The target is a START domain-containing protein from a Vulcanimicrobiota bacterium, annotated as coenzyme Q-binding protein COQ10, and the binder is a 123-residue nanobody.

Target sequence: MTEIEIRRQVACPYTRAKELLRDRLQPLADAGASLPQRLSLTFHDRELGKEVEMQFAVARDPMHFDEPWAISWQPEVGGLYPSFHGSLSIRASDTYESARLELHGSYEPPLGAIGKAFDNVLGKHIAEATGARFLDEIASTIEARHLAEEAVKSAGR

Starting nanobody: QVQLVESGGGLVQAGGSLRLSCAASESISSFKVMGWFRQAPGPEREFVATIDLGGDTRYYRNSVKGRFTISRDNAKNTVYLQMNNMKPEDTAVYYCAANTGDDVVQPEKFDYWGQGTQVTVSS

The site runs from a helix (P27, L28, A31) through a short loop (G32, A33, S34) onto strands carrying L35, P36, Q37, R38, E53, Q55 and A57. Numbering is sequential along each chain, with no antibody scheme applied. Every structure here is computed, and every statement about binding is inferred from those structures with no measurement behind it.

At the start, the nanobody's CDR3 meets the target helix, with V105 against P27, L28 and A31, and Q106 against P27. In CDR2, T57 and Y59 rest on the target's P36, while D56 makes a backbone hydrogen bond to R38. The framework takes part too: F47, R61 and N62 engage the target from A31 to S34, and K65 lies against its Q55. All changes are in the nanobody, and each variant is compared with the parent sequence, meaning the best design up to that point.

The first variant combines T57->I and Y59->K in CDR2 with V105->W in CDR3, and it is far less likely to bind, by the model. No reliable pose emerges, so there are no new contacts to inspect. Both residues that rested on the target's P36 are altered, and a much larger ring system replaces the valine against the helix. Lost packing or crowding could each be responsible.

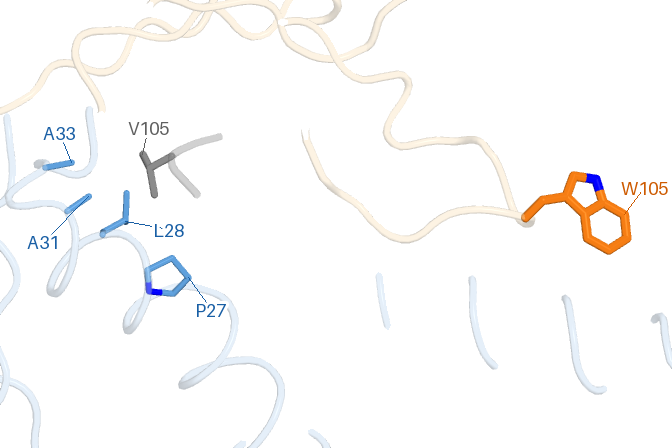
V105->W laid onto the parent's pose near target P27, L28, A31 and A33, with the old side chain gray, the new one orange and the target's residues blue. In every panel, a dashed line is a polar contact in that particular model; the text follows the consensus of the predictions, so the two can differ.

With Y59->K, V105->I and Q106->E, predicted affinity falls steeply, again without a dependable pose. Isoleucine is a modest step from valine, but glutamate brings a charge to where Q106 touched the target's P27. Lysine also lacks the flat aromatic face that tyrosine can offer a proline such as P36.

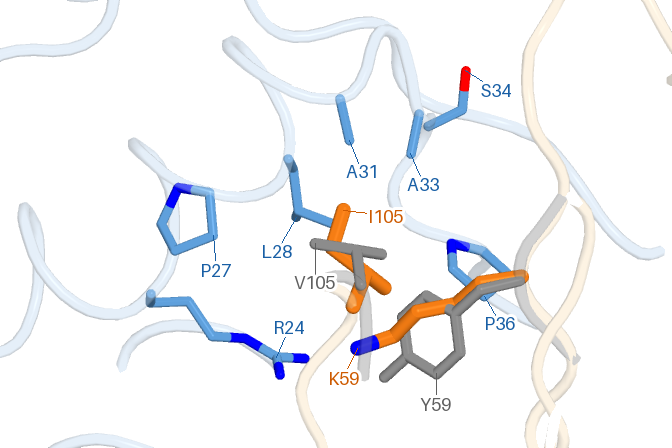
V105->I and Y59->K superimposed on the parent's pose, with target P27, L28, A31 and P36 among the residues shown.

Pairing Y59->R with V105->A is predicted to be strongly deleterious. The model cannot place this nanobody with confidence either. Alanine would cover less of the target helix than valine does, and arginine puts a flexible, charged chain by P36. Since all three variants alter both 59 and 105, neither position can be blamed alone.

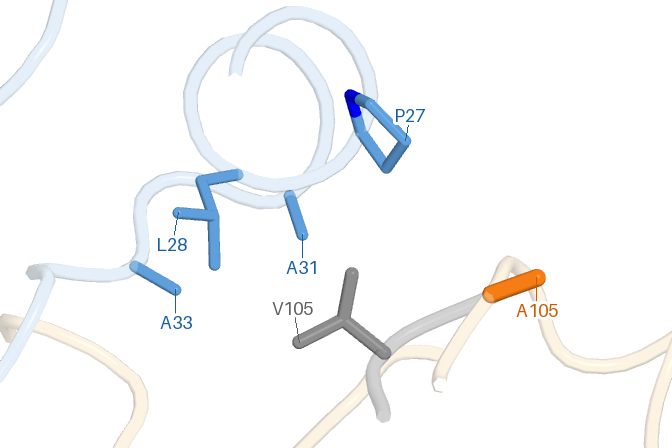
V105->A placed on the parent's pose beside target P27, L28, A31 and A33.

The CDR2 changes G55->R and T57->S give what is expected to be a stronger binder. The glycine had no consistent target contact, whereas the arginine grazes the target's R38 and E137. Serine gives up threonine's packing on P36 and only brushes P36 and E53. Contacts this faint do not explain the gain, but both changes pass into the parent sequence.

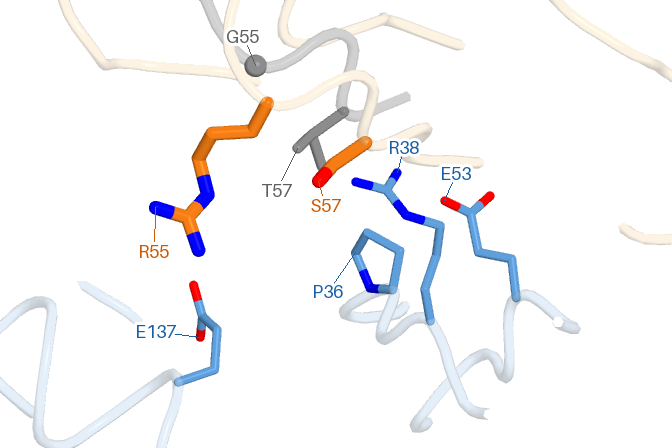
T57->S and G55->R with target P36, R38, E53 and E137.

Next come S57->Y and R58->Y, and predicted affinity falls. Y57 itself looks well engaged, lying along the target's P36, Q37 and R38 and hydrogen bonding to the R38 backbone. Next door, however, R58 had a backbone hydrogen bond to the target's Q55, despite sitting near the like charge of R38, and Y58 makes only glancing contact with P36, E53 and Q55. The nanobody's K65 also comes off Q55. The losses around that glutamine may outweigh the new packing, and the parent stays.

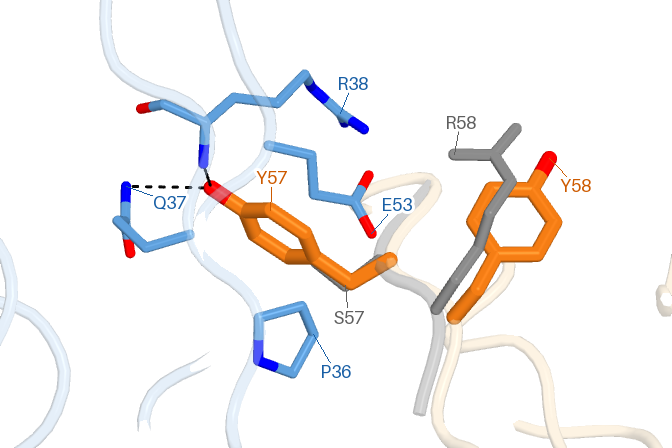
S57->Y and R58->Y beside target P36, Q37, R38 and E53.

The variant with G54->I and S57->L is more likely to bind, by the model. Position 54 has no regular target contact as either residue. Leucine at 57 turns serine's light touch into packing against the target's P36, R38 and E53, which makes chemical sense because even charged side chains have carbon stems that a nonpolar group can lie against. The nanobody's R58 also gains a backbone hydrogen bond and a salt bridge with E53. The contacts point toward leucine, though it is not tested separately, and both changes are kept.

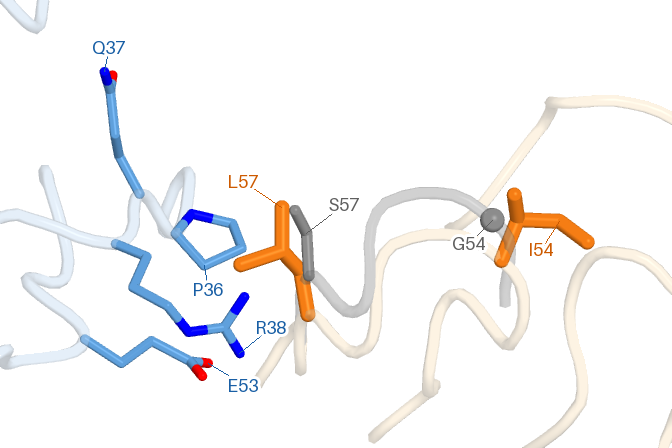
S57->L and G54->I, shown with target P36, Q37, R38 and E53.

Making R55->H, D56->G and R58->L together is predicted to be deleterious. The backbone hydrogen bonds survive, from 55 and 56 to the target's R38 and from 58 to its E53 and Q55. What disappears is charge pairing, namely the salt bridges from D56 to R38 and from R58 to E53. Removing the two arginines also relieves like-charge approaches to the target's R24 and R38, but apparently that does not compensate. The parent is retained.

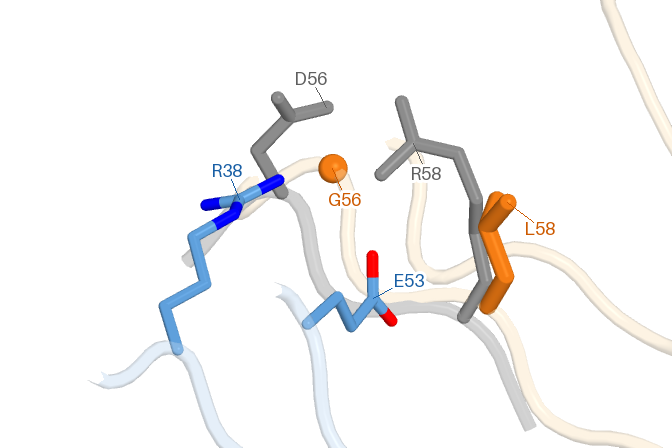
R58->L and D56->G next to target R38 and E53.

Predicted affinity rises with R58->H in CDR2 plus D102->E and V104->P in CDR3. Histidine keeps the backbone hydrogen bonds to the target's E53 and Q55, and trades the salt bridge for a hydrogen bond and packing with E53. The like-charge approach to R38 is gone as well. A shorter, mostly neutral polar ring plausibly suits a spot between an acid and a base. Position 102 stays off the target, and P104 loses valine's marginal contact with L28, though either could affect loop shape. All three changes join the parent sequence.

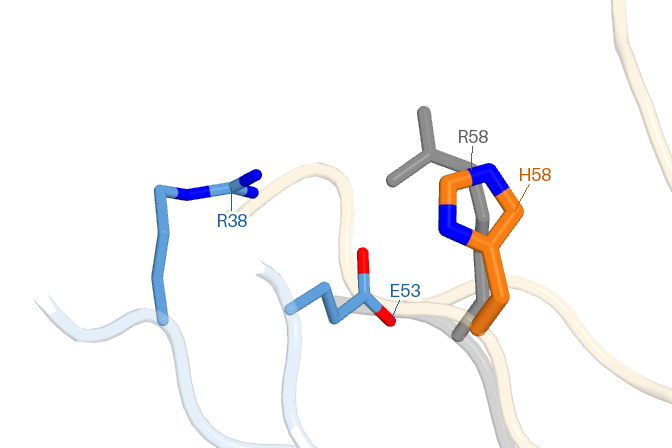
R58->H near target R38 and E53.

A variant carrying R55->L and D56->I is expected to be a much weaker binder. In the parent both positions make backbone hydrogen bonds to the target's R38, and the variant has no trustworthy pose. Backbone bonds can survive a side-chain swap, as they did with histidine and glycine here. Two bulky nonpolar residues may instead disturb the loop or sit poorly beside that charge.

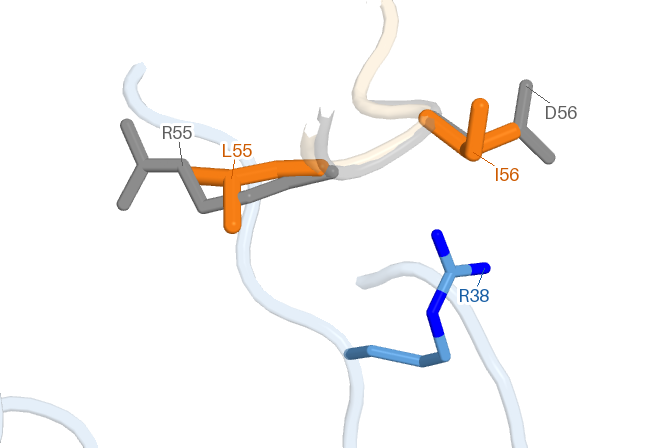
R55->L and D56->I overlaid on the parent's pose by target R38.

L57->D, H58->P and Q106->R together make binding far less likely, by the model. Leucine spanned the target's P36, Q37, R38 and E53, while aspartate reaches only P36. P58 still touches E53 but loses the hydrogen bonds to E53 and Q55, consistent with proline having no backbone NH and no polar side chain. The nanobody's R55 loses its backbone bond to R38 too. In CDR3, arginine sits against P27 just as glutamine did.

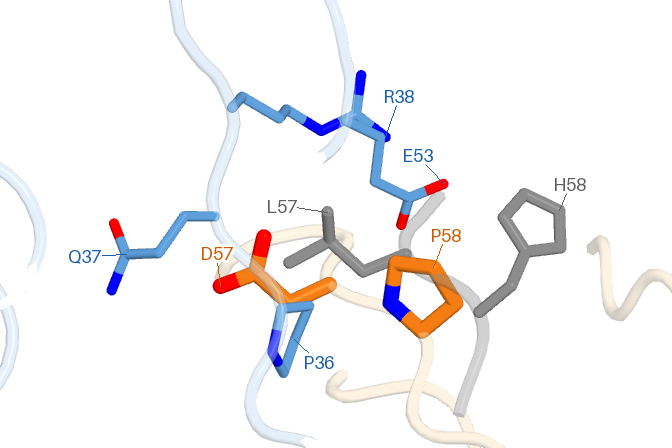
H58->P and L57->D with target P36, Q37, R38 and E53.

For L57->T with H58->P, predicted affinity drops sharply. The pattern repeats: threonine contacts only the target's P36, and proline stays against E53 without histidine's hydrogen bonds. A large loss therefore needs neither a negative charge at 57 nor a change at 106. Threonine is the starting residue, but it appears too short to cover what leucine covers.

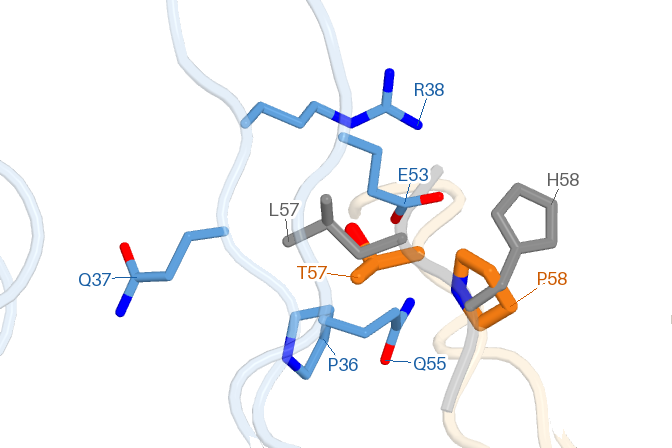
L57->T and H58->P alongside target P36, Q37, R38, E53 and Q55.

The combination of R55->Q and Y59->L is predicted to be highly deleterious. In the parent, R55 has its backbone bond to the target's R38, and Y59 now contacts both L28 on the helix and P36 on the strand. The variant yields no credible pose. This time V105 is untouched, which adds to the suspicion that the ring at 59 matters and that nonpolar character alone is insufficient, although the change at 55 may contribute.

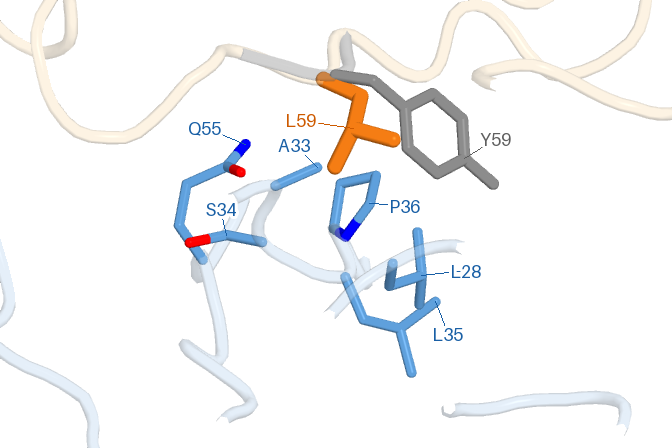
Y59->L laid onto the parent's pose among target L28, A33, S34, L35, P36 and Q55.

H58->P, P104->V and Q106->R produce an expected weaker binder. P58 holds a backbone hydrogen bond to the target's Q55 and packs against E53, but its hydrogen bonding to E53 is lost, and the nanobody's L57 slips off Q37 and E53. V104 again skims L28, and R106 keeps the P27 contact. The setback is smaller than in the other H58->P variants, which fits leucine at 57 retaining some value.

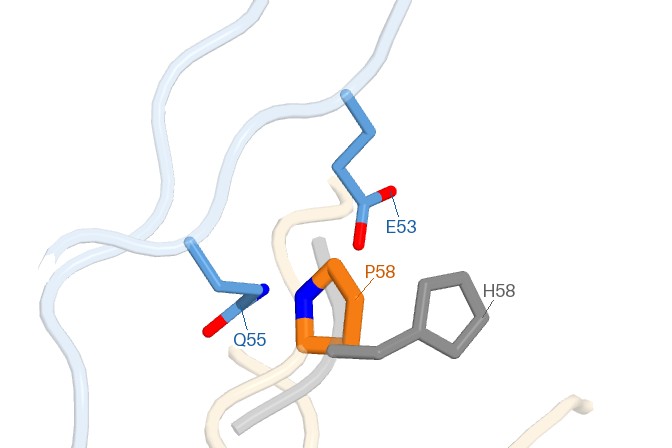
H58->P beside target E53 and Q55.

With L57->D and Y59->F, the nanobody is less likely to bind, by the model. Phenylalanine preserves the packing on the target's L28 and P36, so that contact does not seem to need the hydroxyl. D57 touches P36 and forms a salt bridge with R38, but it approaches the like charge of E53 and gives up leucine's broader packing. The nanobody's R55 gains a salt bridge with the target's E137, yet the new ion pairs are not enough to displace the parent.

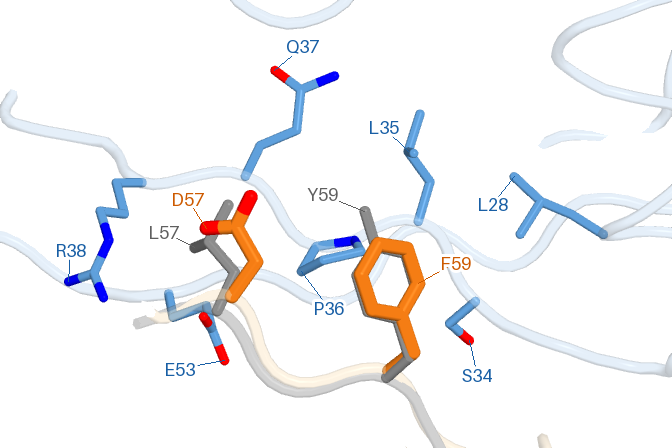
L57->D and Y59->F with target L28, P36, Q37, R38 and E53 among the residues drawn.

Predicted affinity falls a long way with R55->W and Y59->I. With no convincing pose, neither the backbone bond from 55 to the target's R38 nor the packing of 59 on L28 and P36 can be confirmed. Isoleucine may be the wrong shape to bridge helix and strand, while the effect of tryptophan cannot be separated out.

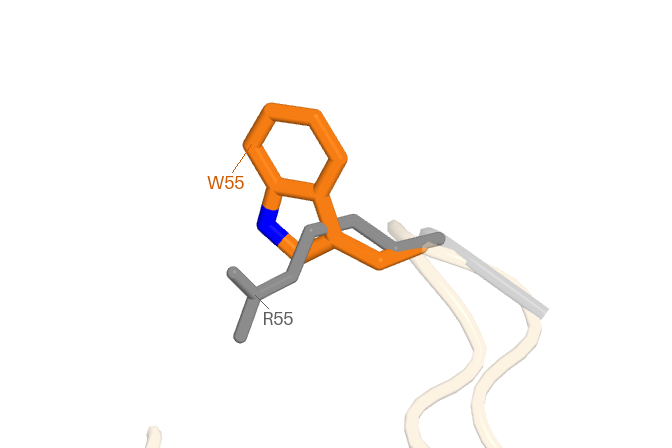
R55->W superimposed on the parent's pose, with no target residue close enough to be drawn.

R55->S, D56->S and Y59->L are together expected to give a far weaker binder. The model again settles on no reliable arrangement. Both residues whose backbones bond to the target's R38 are replaced, this time by small polar ones, and the ring against L28 and P36 is removed. Losing that ring is the feature shared with most of the other variants that could not be placed.

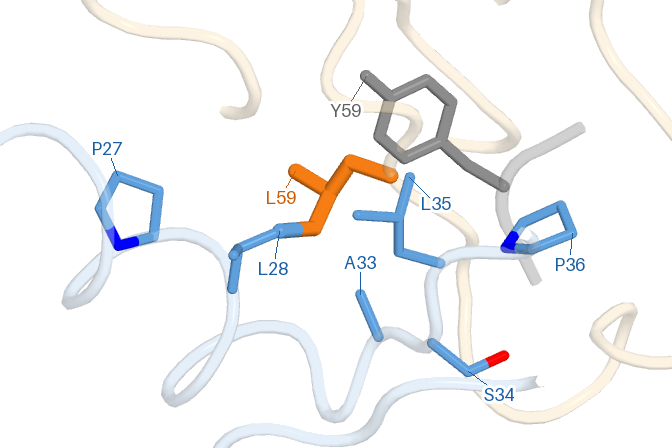
Y59->L with target P27, L28, A33, S34, L35 and P36.

The best design overall is thus the parent sequence carrying G54->I, G55->R, T57->L, R58->H, D102->E and V104->P. It is predicted to bind far better than the starting nanobody, and its interface is modelled with confidence.

Final nanobody: QVQLVESGGGLVQAGGSLRLSCAASESISSFKVMGWFRQAPGPEREFVATIDLIRDLHYYRNSVKGRFTISRDNAKNTVYLQMNNMKPEDTAVYYCAANTGEDPVQPEKFDYWGQGTQVTVSS

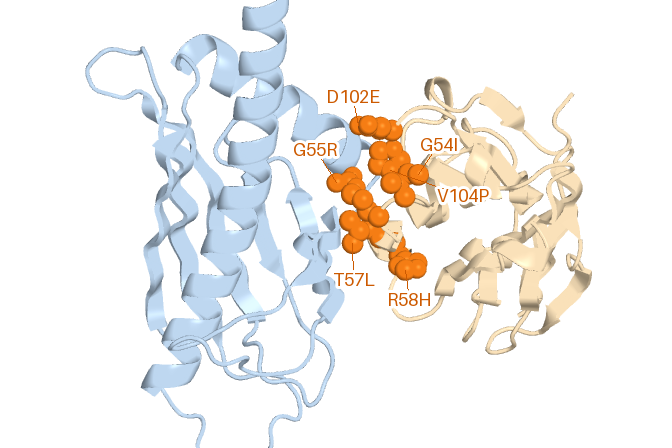
The whole final complex, with the target pale blue, the nanobody pale orange and the side chains that differ from the start as orange spheres.

For this target, the predictions favor a CDR2 that follows the strands closely. That means backbone hydrogen bonds from 55 and 56 to the target's R38, a nonpolar side chain like leucine at 57 spanning P36 to R38 and E53, and a polar residue like histidine at 58 that bonds to E53 while keeping its backbone bonds to E53 and Q55. They also favor an aromatic ring at 59 against L28 and P36, since every nonaromatic replacement came with a lost pose, though always alongside other changes.

The rest of the modelled interface is V105 and Q106 on the target helix, F47, Y60, R61 and N62 along the target's A31 to S34, and K65 on its Q55. These are sensible to keep, although the framework residues were never varied and the two CDR3 residues never alone. The predictions argue against proline at 58, aspartate or threonine in place of L57, paired nonpolar residues at 55 and 56, and trading close packing for extra salt bridges where the target presents opposite charges side by side.